# Designing a minibinder against a DUF4180 domain-containing protein

The target is a DUF4180 domain-containing protein from Oscillospiraceae.

Target sequence: MVNIEIKENVAIVRPARPIADSKDALDVIHSVRFQTGRNNMLLERGAFVPEMFDLSTGVVTQVLKAFVDEKMRLAIVGDLYDCYQSSMRDVIFTCNRSNQVSFWETEAEGLAWLNKR

Starting binder: SALEIVFEMEERATRSAREFMERLEAEYEARGGEDEEEFDRIANQGLADLLDGLAPIDEIRARILA

Computed backbone of the complex, before any changes:
């Protein structure tokens, strides 16, 4: 079961279980698209397994490829302090320059980025 | 070893981010940031390149951990 709140063109989503791989990501993407017709999604950092934020596990690669391939724009929000101490910093910088995926510390920042395009 | 694979993934992410930023800076110097469509294309390609570059290492890591 997926809890979805809509603000303007954005679906704010709270998955029933943490997203751990590409299959989990695709299930959420398809459910949100079917239920809301939105192509902009906001997820809190806690919506993902902790391994998402350790680049060496490969989880972030699988999950982000699913969102990019399905053309679901994604903002991830939450505390990024530990990511800036690791190679996730480079992933975040690359994503935040794109129009497809981004990382922010607050929901307001994520919504602003999603609504800008 | 597993540590060498982790190090390689981190090196690839850093190199990809650097190369991507160099391409954006070159487009800015050429057009002053006025061609927003070209910036978007470069930026989105940079993300695609990063994810493609990391995928093979993820597969190798999964085999080692199995």

All structures and binding outcomes here are computed predictions, not measurements.

## Round 1

Problem: Binder Asp40, in helix 2, forms a salt bridge with target Arg117. What does D40Y do to predicted affinity?

Solution: It lowers it, and the model cannot place the variant reliably. Neutral tyrosine cannot replace the charge pairing, which probably explains the loss.

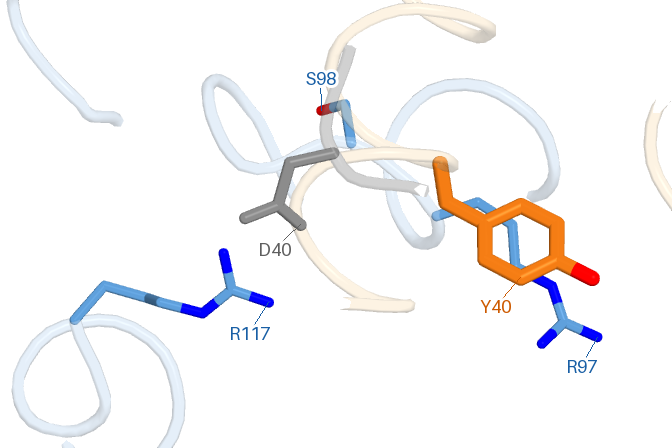
D40Y is overlaid on the earlier pose near target Arg97, Ser98 and Arg117, with the old side chain gray, the new one orange and target residues blue. Throughout, dashed lines are the polar contacts of just the one model drawn; the discussion ignores those that don't recur across predictions.

## Round 2

Problem: Could D40K, at the same binder aspartate facing target Arg117, weaken the predicted interaction?

Solution: Yes, it likely does, and no dependable pose emerges. Lysine puts a positive charge opposite another. Together, the two swaps suggest that this position needs its acid.

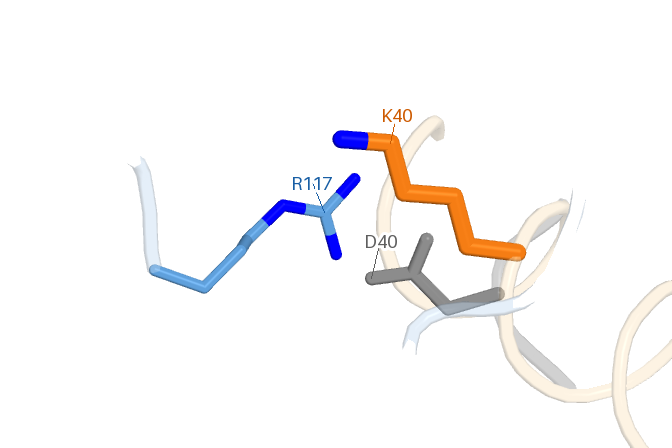
D40K is overlaid on the earlier pose beside target Arg117.

## Round 3

Problem: Binder Leu47, in helix 2, rests against target Val68, Ser98 and Val101. Is the L47S variant predicted to bind more tightly than the running best?

Solution: No; predicted binding is weaker, and the docking is uncertain. Small, polar serine probably leaves the valines' greasy surface uncovered.

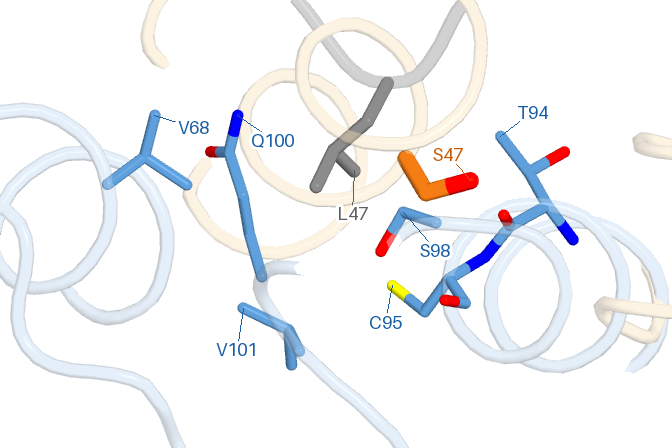
L47S is overlaid on the earlier pose near target Val68, Ser98 and Val101.

## Round 4

Problem: Binder Leu51, in helix 2, touches target Thr61, Leu64 and Lys65. What does L51A do to predicted affinity?

Solution: It reduces it, leaving no trustworthy pose. Alanine suits a helix, but its methyl group is probably too short to reach this patch.

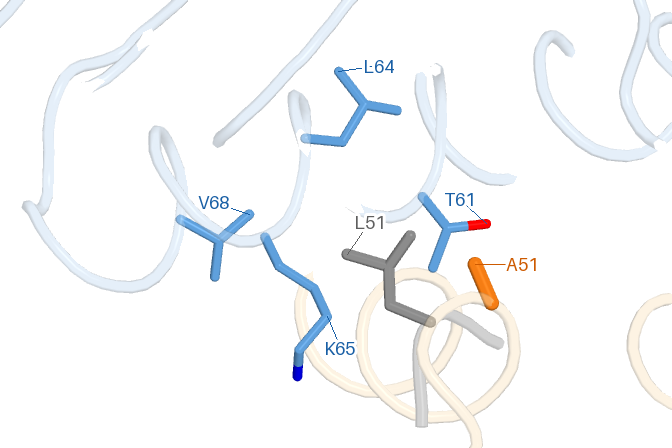
L51A is overlaid on the earlier pose near target Thr61, Leu64, Lys65 and Val68.

## Round 5

Problem: Take binder Leu51 again, against target Thr61, Leu64 and Lys65. What does L51E do to the modelled affinity?

Solution: It lowers it, and the arrangement is unresolved. Glutamate could in principle pair with target Lys65, but burying a charge beside Leu64 is costly. The site seems to need both bulk and nonpolar character.

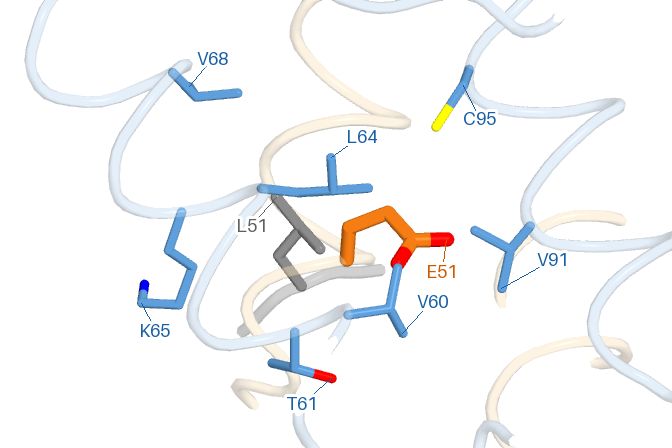
L51E is overlaid on the earlier pose near target Thr61, Leu64 and Lys65.

## Round 6

Problem: Could L47R, replacing the binder leucine against target Val68, Ser98 and Val101, weaken the predicted interaction?

Solution: Yes, it likely does, and the model settles on no convincing complex. Arginine has ample length, but its charged tip probably suits the valines poorly.

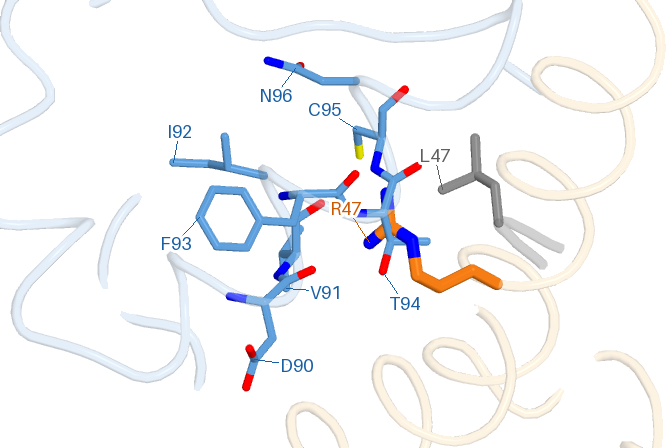
L47R is overlaid on the earlier pose near target Val91, Thr94 and Cys95.

## Round 7

Problem: Binder Leu47 covers target Val68, Ser98 and Val101. Should the L47H variant bind more tightly than the running best?

Solution: No; binding is predicted to be weaker, with the pose in doubt. Histidine is nearer leucine's size, but flat and polar. Serine, arginine and histidine all point to a need for hydrophobic packing here.

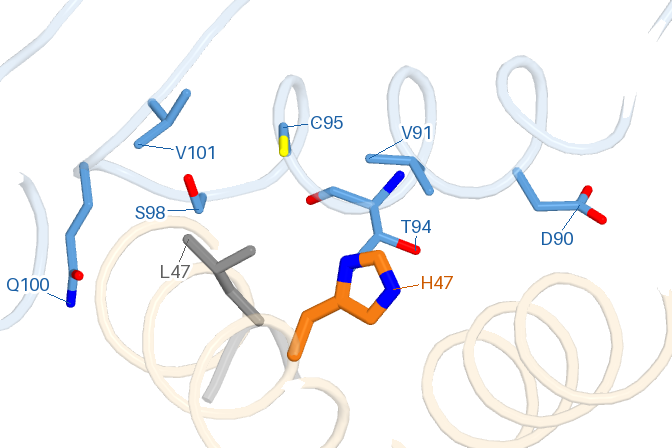
L47H is overlaid on the earlier pose near target Val68, Cys95, Ser98 and Val101.

## Round 8

Problem: Binder Thr14, in helix 1, hydrogen-bonds to target Asp90. What does T14V do to predicted affinity?

Solution: It raises it greatly, and this variant becomes the running best. Val14 packs against target Leu55, Asp90 and Val91. Valine keeps threonine's branched shape but trades the hydroxyl for a methyl, which probably suits these largely nonpolar neighbours.

The pose also shifts. Binder Ala17 meets target Thr94, and binder Arg18 meets target Asp90 while nearing the like-charged Arg89. Binder Met9, Glu10 and Phe20 leave target Ser56, Ser87 and Arg97, respectively.

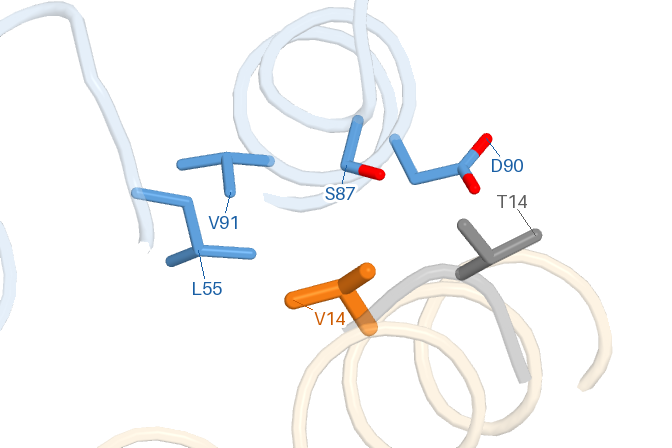
T14V is shown near target Leu55, Asp90 and Val91, with the old binder overlaid on the new pose.

## Round 9

Problem: Binder Asn44, in helix 2, hydrogen-bonds to the backbone of target Asn99 and touches Asn99 and Gln100. What does N44Y do to predicted affinity?

Solution: It lowers it sharply. Tyr44 contacts target Val68 and Gln100 but lacks the backbone bond. Binder Val14 loses target Leu55, and binder Ala17 and Met21 lose target Thr94, suggesting that the bulky ring unsettles helix 1 too.

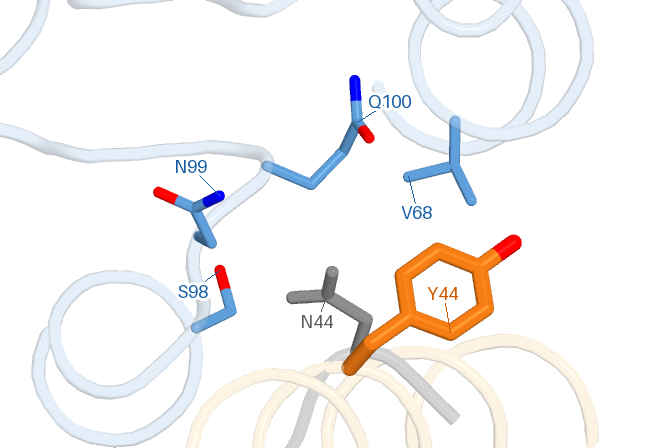
N44Y is shown near target Val68, Asn99 and Gln100.

## Round 10

Problem: Binder Val14 sits against target Leu55, Asp90 and Val91. Could V14N weaken the predicted interaction?

Solution: Yes, it likely weakens it severely, and no credible pose remains. With valine favored over both threonine and asparagine, nonpolar packing seems to matter more than hydrogen bonding here.

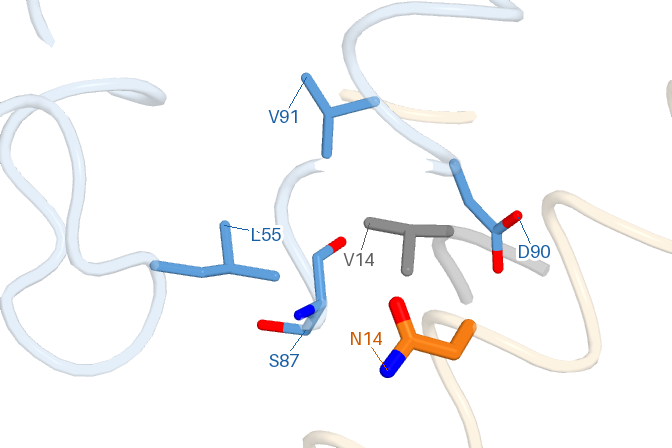
V14N is shown near target Leu55, Asp90 and Val91.

## Round 11

Problem: Binder Asn44 bonds to the backbone of target Asn99 and touches Gln100. Is the N44I variant predicted to bind more tightly than the running best?

Solution: No; predicted binding is far weaker. Ile44 lands on target Leu55 and Asp90, a different patch, which suggests that the binder docks differently. Binder Glu22 leaves target Phe93, and binder Arg18 moves away from target Arg89. Like tyrosine, isoleucine loses the backbone bond, which probably helps position the binder.

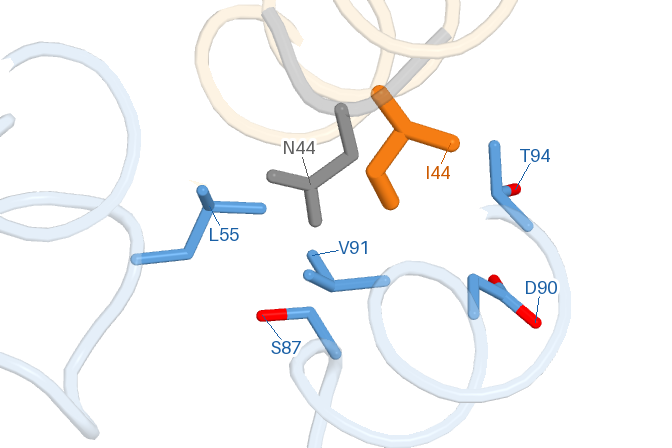
N44I is shown near target Leu55 and Asp90, with the old binder overlaid on the new pose.

## Round 12

Problem: Binder Asp58, in helix 2, hydrogen-bonds to target Thr61. What does D58E do to predicted affinity?

Solution: It leaves it about the same, so the swap is not kept. Glu58 rests on target Gly58 and Thr61, and binder Phe7 reaches target Ser56. The new packing may offset the lost bond.

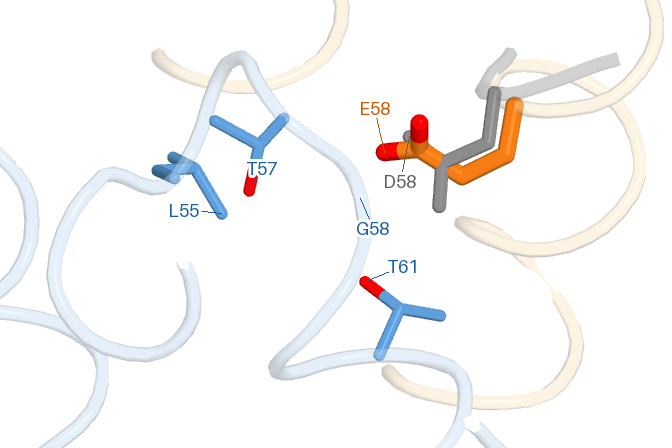
D58E is shown near target Gly58 and Thr61.

## Round 13

Problem: Binder Phe39, in helix 2, has no stable contact with the target. What does F39Y do to predicted affinity?

Solution: It raises it, and the swap joins T14V in the running best. Tyr39 hydrogen-bonds to the backbone of target Arg97, although binder Ala17 and Glu22 lose target Thr94 and Phe93, respectively. The gain probably comes from adding a hydroxyl while keeping the ring.

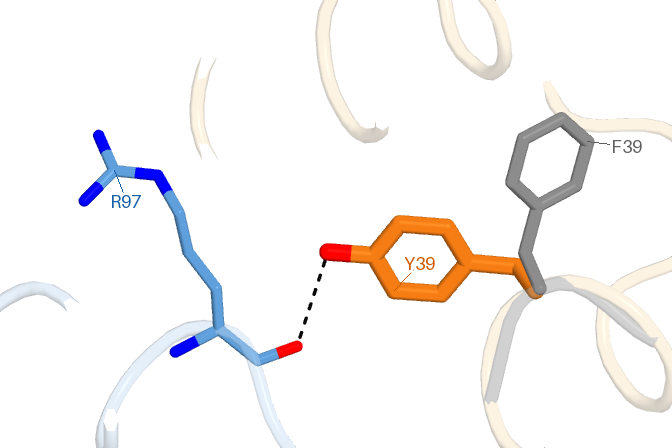
F39Y is shown beside target Arg97.

## Round 14

Problem: In the running best, binder Asp40 pairs with target Arg117 and also touches Asn99. Could D40Y weaken the predicted interaction in this setting?

Solution: Yes, it likely weakens it greatly, and the model cannot dock the variant with confidence. The salt bridge appears important even with Val14 and Tyr39 present.

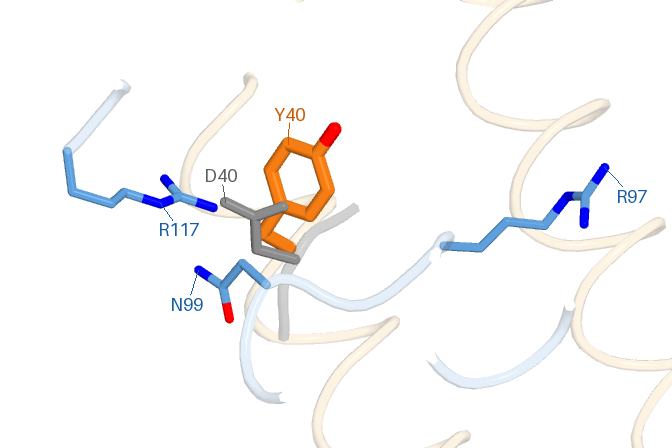
D40Y is overlaid on the earlier pose near target Arg97, Asn99 and Arg117.

## Round 15

Problem: Binder Glu10, in helix 1, lies against target Leu55. Should the E10I variant bind more tightly than the running best?

Solution: No, predicted binding is essentially unchanged, and Glu10 stays. Ile10 also touches target Leu55. Binder Glu11 gains a hydrogen bond to target Ser87, while binder Arg15 nears the like-charged target Arg89. These effects may cancel.

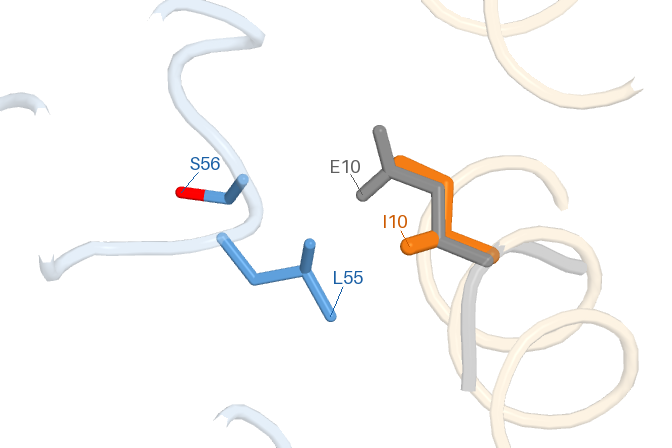
E10I is shown near target Leu55 and Ser56.

## Round 16

Problem: Binder Ala66, in the terminal loop, makes no lasting contact with the target. What does A66Q do to predicted affinity?

Solution: It leaves it about level, so the swap is dropped. Gln66 also stays clear of the target, which probably explains the indifference. Elsewhere, binder Leu50 gains target Thr94, and binder Glu25 stops packing against target Arg97.

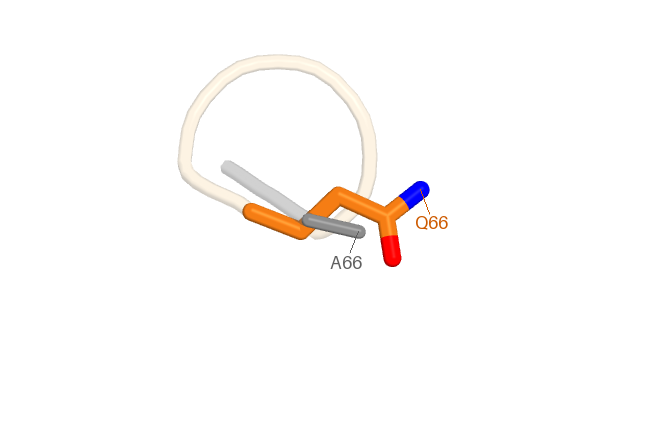
A66Q is shown with no target residue close enough to draw.

## Round 17

Problem: Binder Glu25, in helix 1, touches target Arg97 and forms a salt bridge with it. What does E25Y do to predicted affinity?

Solution: It lowers it steeply. Tyr25 still touches target Arg97, but the salt bridge is gone. Binder Tyr39 and Arg18 lose their hydrogen bonds to target Arg97 and Thr94, respectively, and binder Asp40 leaves target Asn99. New contacts, from binder Glu11 to target Ser87 and binder Leu50 to target Val91 and Thr94, do not compensate. The acid probably steadies this whole polar cluster.

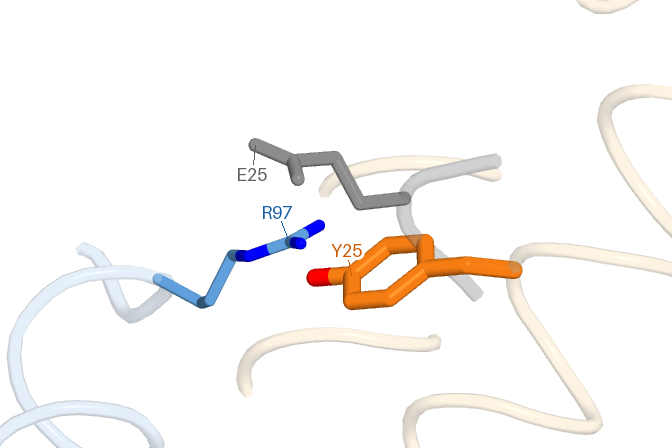
E25Y is shown beside target Arg97.

## The best design

The best design carries T14V and F39Y. It is predicted to bind far better than the starting binder, with a confidently modelled interface.

Final binder: SALEIVFEMEERAVRSAREFMERLEAEYEARGGEDEEEYDRIANQGLADLLDGLAPIDEIRARILA

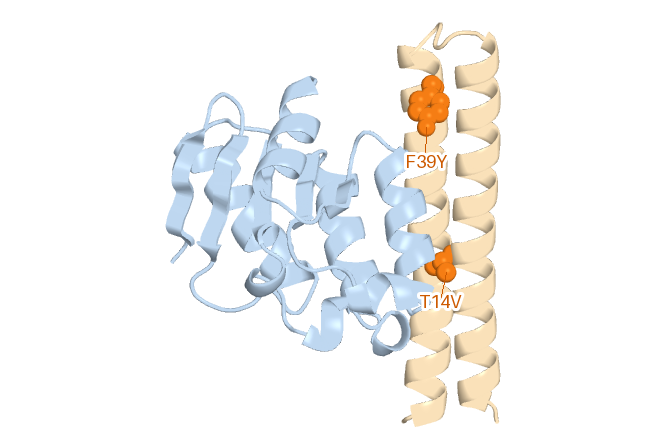
The final complex shows the target in pale blue, the binder in pale orange and the changed side chains as orange spheres.

## What this target wants

The predictions favor hydrophobic side chains at three binder positions: Val14 against target Leu55 and Val91, Leu47 against target Val68, Cys95 and Val101, and Leu51 against target Leu64 and Val68.

Around these, they favor specific polar partners. Binder Glu25 and Asp40 supply acids for target Arg97 and Arg117, while binder Tyr39 and Asn44 hydrogen-bond to the target backbone at Arg97 and Asn99. Untested salt bridges also link binder Arg15 and Arg18 to target Asp90, and binder Asp52 to target Lys65.

The predictions argue against polar or undersized residues at the hydrophobic positions, against removing the acid at 25 or 40, and against bulky replacements for Asn44. Binder positions 10, 58 and 66 tolerate the swaps tried, with no clear predicted gain.